Engineer: The target is a DUF1059 domain-containing protein from unclassified Acidobacteriota: MAKVLKCGEVFAGCDTVIYGKDEDEVLAKEEQHARDDHNMTMIPMDTIKEMANHIQDGAQPRRRWFGFR

The starting antibody Fv, numbered sequentially along each chain, is: VH: QVQLQESGPGLVKPSETLSLTCTVSGGEIRYSYWSWIRQPPGKGLEWIGYIFLKGSPEYNPSLKSRVTISVDTAKNQFSLNLNSVTAADTAVYYCARASNVEDKSGQTYNAMDVWGQGTPVTVSS VL: DIVMTQSPLSLPVTPGEPASMSCRSSQSLWRGNGPPILDWYLQKPGQSPQLLIYLVSNRYSGVSDRFSGSGSGTNFTLKISRVEAEDVGVYYCMQISYGPFTFGPGTKVDIK

Predicted structure:
């Protein structure tokens, strides 16, 4: 099951959606995105915890369902 | 409390790879930034790089072509590999945690608040 | 790269007297909308560095109120109101405002 984080829930106005296989991958990708696109040097722990609280199970469809829709 | 311990060989031959491990105890590796710093004999401190989780590390450009930092969350460890070493890489190597500190208004920032004891590495024939 | 310099490089002190040292960056450490990230570390003889001051002026937990930090932009100061024998060591400033992160060369504090 994929994990997903909508960047706009942490950084207002950001349209990026981050996908990963687990929470750690999503957090690592969002940290990189914040460095590259939000000009952050190191993310404070409170923001990291907020990011983690917004991670949800992915919206990626199961293969069987998508093959015919 | 969180404690850091460097480990690895103290002697490395020129042109070989320096490999060090930092073991984290008393806390989780997942929510902090993990850094390597070195100090050549009689000289000052040099930042090598940091990593957050299993993400992309950030490296000092002077070392970037030779350095790899990685995390093993299952072992609660992070590691340094420095390729093609020379005598100039002789130093004490420190690992450090960068984690939450608050300013006077209560806003949070990161600072290197916990350091390992350091491990001396000599590069010699 | 931001070059950090420190003055003096060697600072002989007398216990009970004040001491002051400075740190200068080659360019402003302001980060657009953010304040300078400038930290101070003490490395006592034979020990690893320890955090003293973060974000210019905030004392880390357990650090004596004899230590104070100040400054802005490119000029930063660490003061010790009353030097004690345990304050001997090398004091490093470090900037984290811009990568690569850089340390100053250190101010070595010794008893006269």
């Amino acid at each position: 099951m994929a994990k997903v984080l909508k960047c706009g829930e942490v950084f207002a106005g950001c349209d990026t959606v981050i996908y990963g296989k687990d929470e750690d991958e999503v957090l690592a990708k969002e940290e990189q995105h914040a460095r590259d696109d939000h000009n952050m040097t190191m993310i404070p722990m409170d923001t990291i915890k907020e990011m983690a609280n917004h991670i949800q199970d992915g919206a990626q469809p199961r293969r069987r369902w998508f093959g015919f829709r | 409390q969180v404690q850091l311990q460097e480990s690895g060989p103290g002697l490395v031959k020129p042109s070989e790879t320096l490999s060090l491990t930092c073991t984290v105890s008393g806390g989780e590796i997942r929510y902090s930034y993990w850094s390597w710093i070195r100090q050549p004999p009689g000289k000052g401190l040099e930042w090598i790089g940091y990593i957050f989780l299993k993400g992309s590390p950030e490296y000092n450009p002077s070392l970037k072509s030779r350095v790899t930092i990685s995390v093993d969350t299952a072992k609660n460890q992070f590691s340094l590999n420095l390729n093609s070493v020379t005598a100039a890489d002789t130093a004490v190597y420190y690992c450090a945690r960068a984690s939450n500190v608050e300013d006077k208004s209560g806003q949070t920032y990161n600072a290197m608040d916990v350091w390992g004891q350091g491990t001396p590495v000599t590069v010699s024939s | 790269d931001i070059v950090m310099t420190q003055s003096p490089l060697s600072l002989p002190v007398t216990p009970g007297e004040p001491a002051s040292m400075s740190c200068r960056s080659s360019q402003s450490l302001w980060r657009g909308n953010g304040p300078p990230i400038l930290d101070w570390y003490l490395q006592k003889p034979g020990q690893s560095p320890q955090l003293l001051i973060y974000l210019v002026s905030n004392r880390y937990s357990g650090v004596s109120d004899r230590f104070s930090g100040s400054g802005s932009g490119t000029n930063f100061t660490l003061k010790i109101s009353r030097v004690e024998a345990e304050d001997v060591g090398v004091y490093y400033c470090m900037q984290i405002s811009y990568g690569p992160f850089t340390f100053g060369p250190g101010t070595k504090v010794d008893i006269k």

Analyst: All structures and binding outcomes here are computed predictions, not measurements.

Engineer: What does the first step, VL p.Asn33His in CDR-L1, do?

Analyst: Predicted affinity is essentially unchanged. Neither side chain keeps a steady contact with the target, so the starting design remains the current lead.

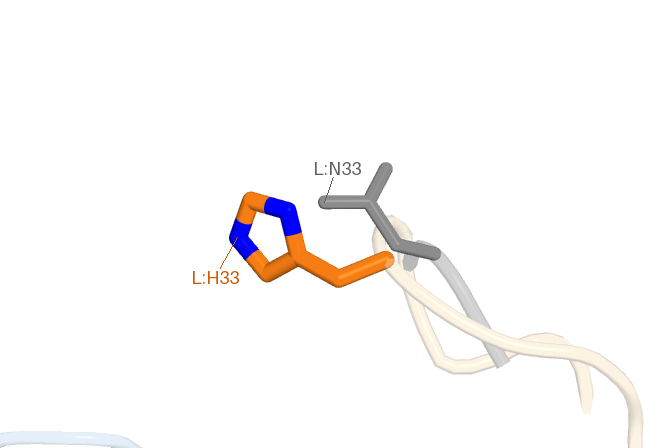
VL p.Asn33His, with the old side chain gray and the new one orange; target residues, blue in these close-ups, are too distant to appear. Here and below, any dashes link polar atoms that lie close in one sampled model; the description keeps to bonds found in a majority of the models.

Engineer: And VH p.Asn100Gln in CDR-H3?

Analyst: Computed binding holds level. Asparagine rests against target Met45. The longer glutamine also reaches Asp46, hydrogen bonding to it and to both residues' backbones. Those extra contacts bring no clear gain, so it is not kept.

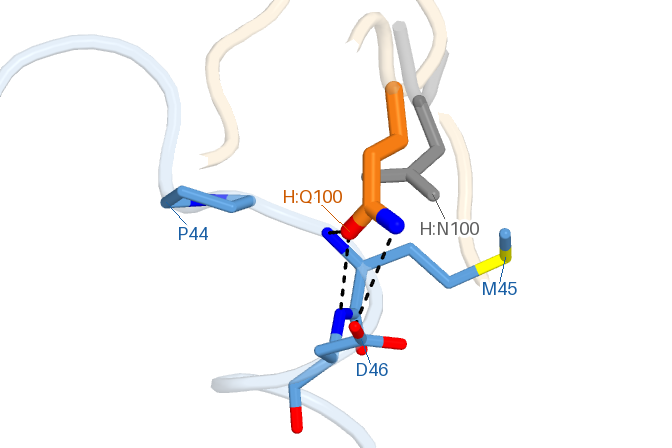
VH p.Asn100Gln beside target Pro44, Met45 and Asp46.

Engineer: What about VL p.Tyr98Phe in CDR-L3?

Analyst: It is predicted to be harmless, but no better. Neither ring engages the target steadily, so the hydroxyl seems dispensable. A hydrogen bond appears elsewhere, between VH Ser56 and target Gln32, but the current lead stands.

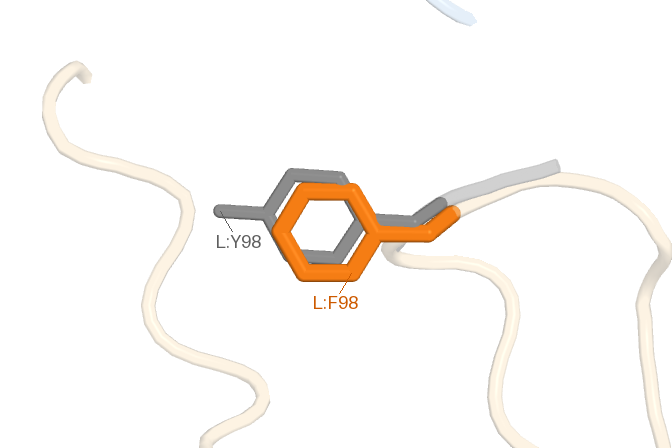
VL p.Tyr98Phe, with no target residue near enough to draw.

Engineer: How does VH p.Tyr31Ser in CDR-H1 fare?

Analyst: It comes out ahead in the prediction and becomes the current lead. Tyrosine lay against target Ile48, whereas serine only grazes Met45. VH Tyr33 and Phe52 now settle against Met45, and VH Ser56 hydrogen bonds to target Gln32. Meanwhile, VH Phe52 leaves target Ala28 and VL Phe101 leaves target Thr41. The gain may come from this repacking rather than from serine itself.

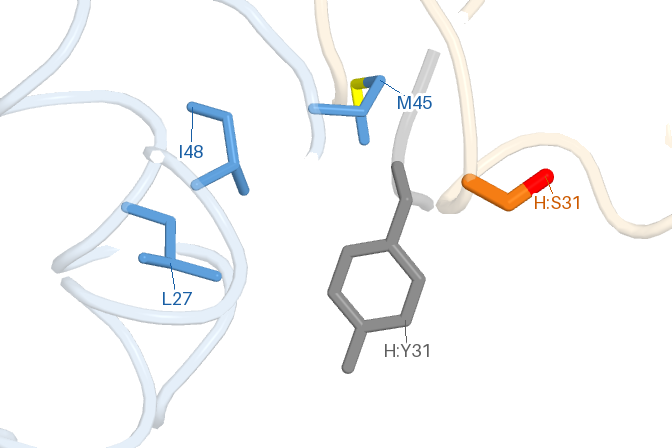
VH p.Tyr31Ser near target Leu27, Met45 and Ile48.

Engineer: What happens next door, with VH p.Ser32Leu?

Analyst: Computed binding goes down, and it is dropped. Either residue only brushes target Met45, but VH Tyr33 and Phe52 lose their packing there, and VH Asn100 loses a hydrogen bond it now makes to target Asp46. Added contacts at target Arg35 and Thr41 apparently fail to compensate. The bulkier leucine may disturb its neighbours.

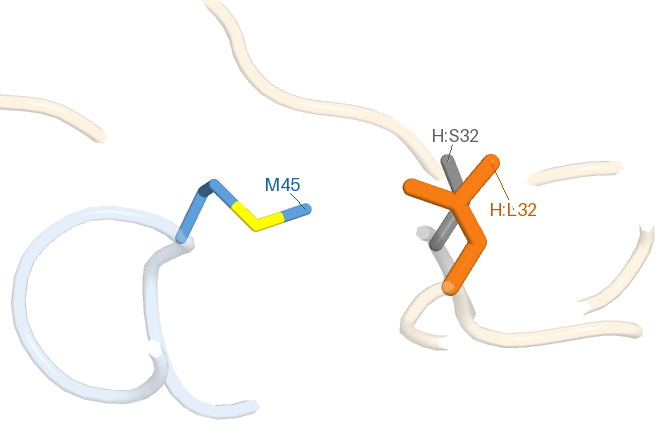
VH p.Ser32Leu near target Met45.

Engineer: Suppose VH p.Ser32Leu comes together with VH p.Gly55Glu, p.Glu58Tyr and p.Asn100Gln?

Analyst: The set ties with the current lead in silico and is not adopted. Leu32 has no steady contact, and Gln100 packs against target Met45 without asparagine's hydrogen bonds. In CDR-H2, Gly55 merely skimmed target Ala28, while Glu55 forms a salt bridge with target Lys21 but sits near the like-charged Glu25. Tyr58 trades a salt bridge with target Arg35 for packing, and VH Tyr50 gains hydrogen bonds to target Glu31 and Arg35. Something may offset the leucine's cost, but no single substitution can be credited.

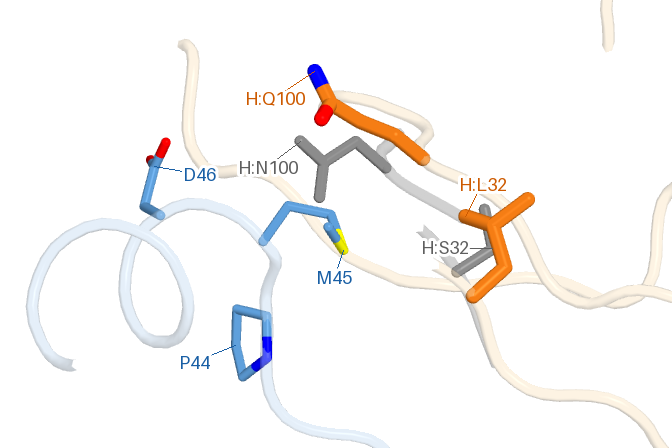
VH p.Asn100Gln and p.Ser32Leu with target Pro44, Met45 and Asp46.

Engineer: How does VL p.Tyr98Phe do alongside VH Ser31?

Analyst: Predicted affinity stays put. Both rings still lack a lasting target contact, and tyrosine is retained.

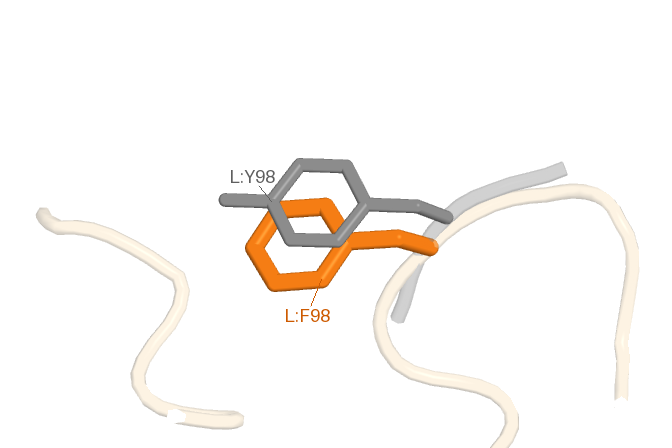
VL p.Tyr98Phe, with no target residue within drawing range.

Engineer: And VH p.Asn100Gln alone on this background?

Analyst: It is neutral in the prediction and is not carried forward. Asparagine already packs against target Met45 and hydrogen bonds to its backbone and to Asp46. Glutamine adds packing and a backbone bond at Asp46, but either amide seems to serve.

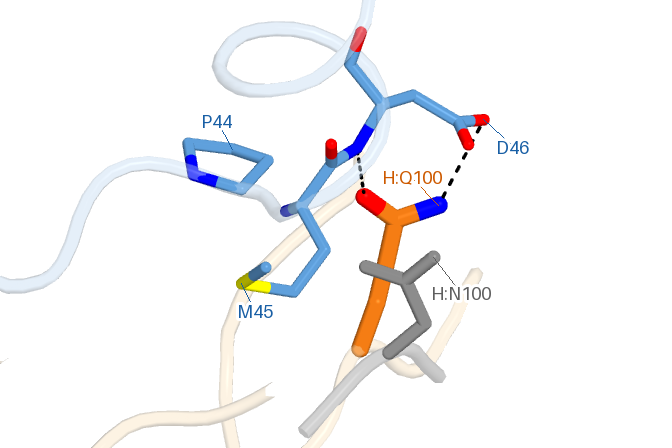
VH p.Asn100Gln next to target Pro44, Met45 and Asp46.

Engineer: What does VL p.Gly99Phe do in CDR-L3?

Analyst: Predicted affinity rises, making this the current lead. Glycine had no steady contact, whereas the ring lies against target Arg35 and Thr41. VH Tyr50 also packs against Arg35, and both it and VL Ile96 gain hydrogen bonds to Thr41. A few contacts go, including that of VH Phe52 with target Met45. An aromatic face suits arginine's long, flat-ended side chain, so the ring plausibly fills unused space.

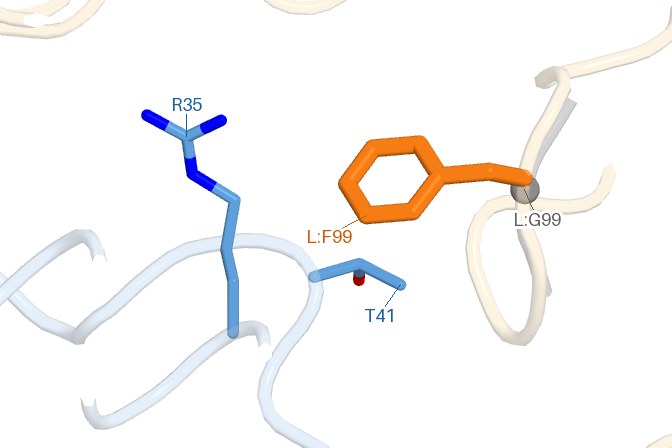
VL p.Gly99Phe with target Arg35 and Thr41.

Engineer: What about VL p.Trp30Leu in CDR-L1?

Analyst: Computed binding hardly moves. Neither hydrophobic side chain holds on to the target, which probably explains the tolerance. Tryptophan stays.

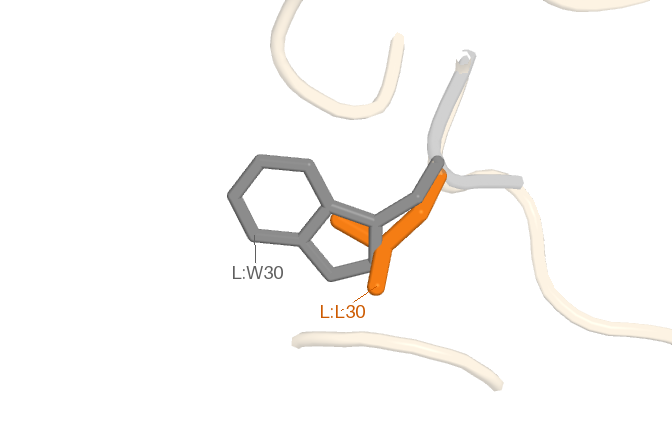
VL p.Trp30Leu, with no target residue close enough to show.

Engineer: How does VL p.Asn33His fare with VL Phe99 in place?

Analyst: It is predicted to be harmless, without displacing the current lead. Asparagine now hydrogen bonds to the backbones of target His38 and Asn39 and rests against Asn39. Histidine loses all of this, so these contacts appear to contribute little.

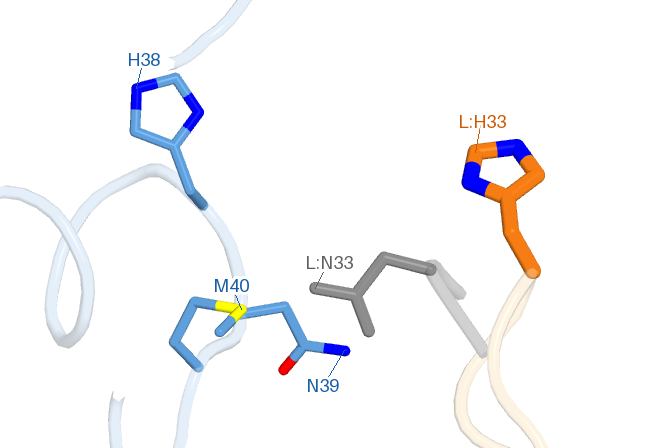
VL p.Asn33His near target His38, Asn39 and Met40.

Engineer: And VH p.Ser56Asp in CDR-H2?

Analyst: The prediction shows no real difference, so serine remains. Both residues hydrogen bond to target Arg35 through their own backbone, and the new charge forms no salt bridge. Elsewhere, VH Phe52 regains target Met45 while VH Thr108 loses target Asp46.

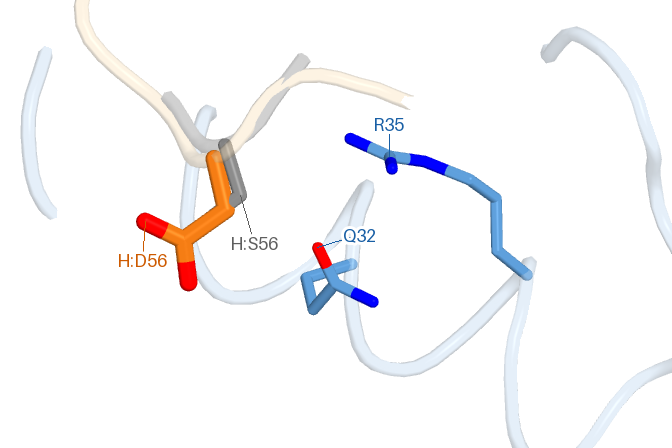
VH p.Ser56Asp beside target Gln32 and Arg35.

Engineer: What does VH p.Tyr33Asp do in CDR-H1?

Analyst: Computed binding goes down sharply, and it is discarded. Tyrosine packs against target Glu31, Met42 and Met45, and hydrogen bonds to Glu31 and the Ile43 backbone. The variant cannot be placed on the target reliably, so its contacts are unknown. Presumably aspartate is too short to replace the ring, and its charge would repel Glu31.

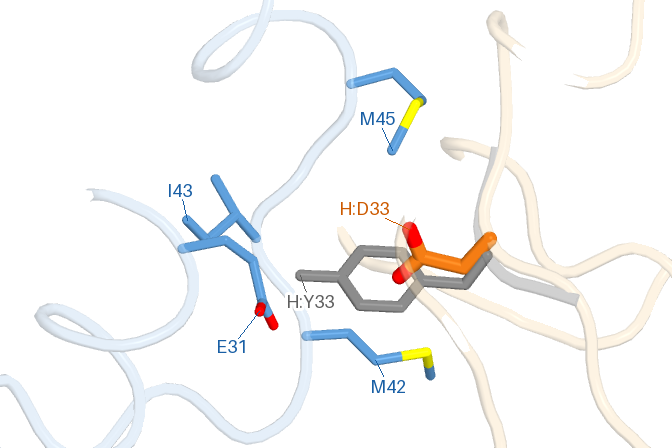
VH p.Tyr33Asp laid onto the earlier design's pose, with target Glu31, Met42, Ile43 and Met45.

Engineer: What about combining VH p.Ser31Tyr and p.Asn100Gln with VL p.Gly32Asp and p.Ile96Ser?

Analyst: The combination outperforms the current lead in silico, and all four are carried forward. Where serine grazed target Met45, the restored VH Tyr31 lies against Met45, Ile48 and Lys49. VH Gln100 extends asparagine's contacts to span target Pro44, Met45 and Asp46. VL Asp32 just brushes target Asn39, where glycine had no steady contact. VL Ser96 keeps the backbone hydrogen bond to target Thr41 but gives up isoleucine's packing against Met42. VH Arg30 also gains a salt bridge with target Glu23.

Engineer: Can any one of them take the credit?

Analyst: No, since none is isolated on this background. Glutamine alone was neutral earlier, and removing this same tyrosine was predicted to help, so the preference at VH position 31 may depend on its surroundings.

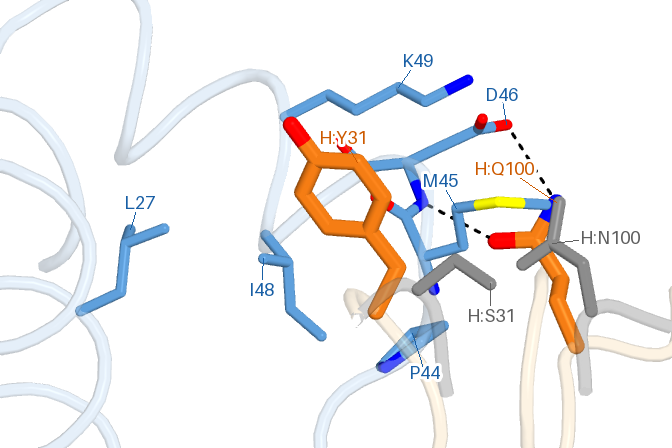
VH p.Asn100Gln and p.Ser31Tyr with target Leu27, Pro44, Met45, Asp46, Ile48 and Lys49.

Engineer: How does VH p.Thr108Lys in CDR-H3 fare?

Analyst: Predicted affinity is about the same, and threonine stays. Lysine keeps the packing against target Pro44 and adds packing and a salt bridge with Asp46. Such a pair may gain little over contact with water, particularly as VH Gln100 already engages Asp46.

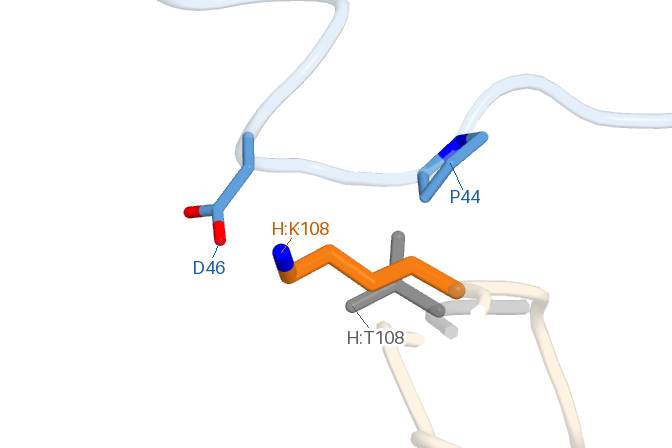
VH p.Thr108Lys beside target Pro44 and Asp46.

Engineer: And VL p.Asn33His beside the new VL Asp32?

Analyst: It finishes level in the prediction and is not adopted. Histidine still rests against target Asn39 but loses asparagine's hydrogen bonds to the His38 and Asn39 backbones, which again seem dispensable.

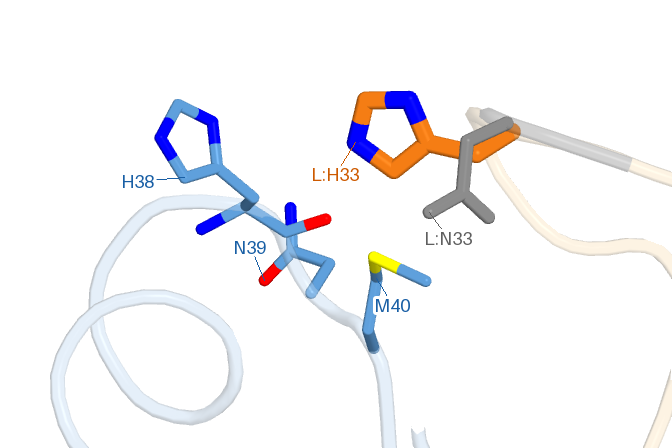
VL p.Asn33His with target His38, Asn39 and Met40.

Engineer: Which design is best overall?

Analyst: The one from step fourteen, with computed binding far above the start and a confidently modelled interface. It carries VH p.Asn100Gln and VL p.Gly32Asp, p.Ile96Ser and p.Gly99Phe, with VH position 31 back at tyrosine.

Its sequence is: VH: QVQLQESGPGLVKPSETLSLTCTVSGGEIRYSYWSWIRQPPGKGLEWIGYIFLKGSPEYNPSLKSRVTISVDTAKNQFSLNLNSVTAADTAVYYCARASQVEDKSGQTYNAMDVWGQGTPVTVSS VL: DIVMTQSPLSLPVTPGEPASMSCRSSQSLWRDNGPPILDWYLQKPGQSPQLLIYLVSNRYSGVSDRFSGSGSGTNFTLKISRVEAEDVGVYYCMQSSYFPFTFGPGTKVDIK

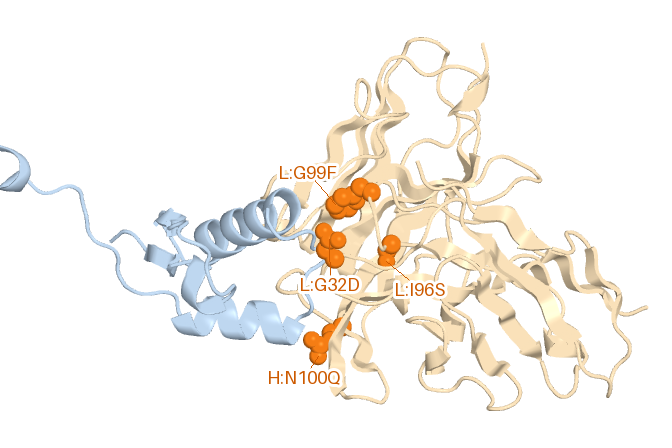
The final complex, with the target pale blue, the binder pale orange and side chains that differ from the start as orange spheres.

Engineer: So what does this target want from a binder?

Analyst: The predictions favor aromatic side chains across its helical face and the loop around Met42. VH Tyr33 combines packing with hydrogen bonds to target Glu31 and Ile43. VH Tyr50 and VL Phe101 cover target Met42, and VL Phe99, a predicted gain on its own, covers target Arg35 and Thr41. VH Phe52 and Leu53 meet the helix around target Leu27, though neither was varied.

Around that core, the modelled interface pairs VH Arg30 with target Glu23 and Asp24, VH Glu58 with target Arg35, and an amide at VH position 100 with target Met45 and Asp46. VH position 31 takes serine or tyrosine, depending on context.

The predictions argue against aspartate at VH position 33 and against leucine alone at VH position 32. Extra polar contacts to target Asp46, or single substitutions at VL positions 30, 33 and 98, offer little expected benefit.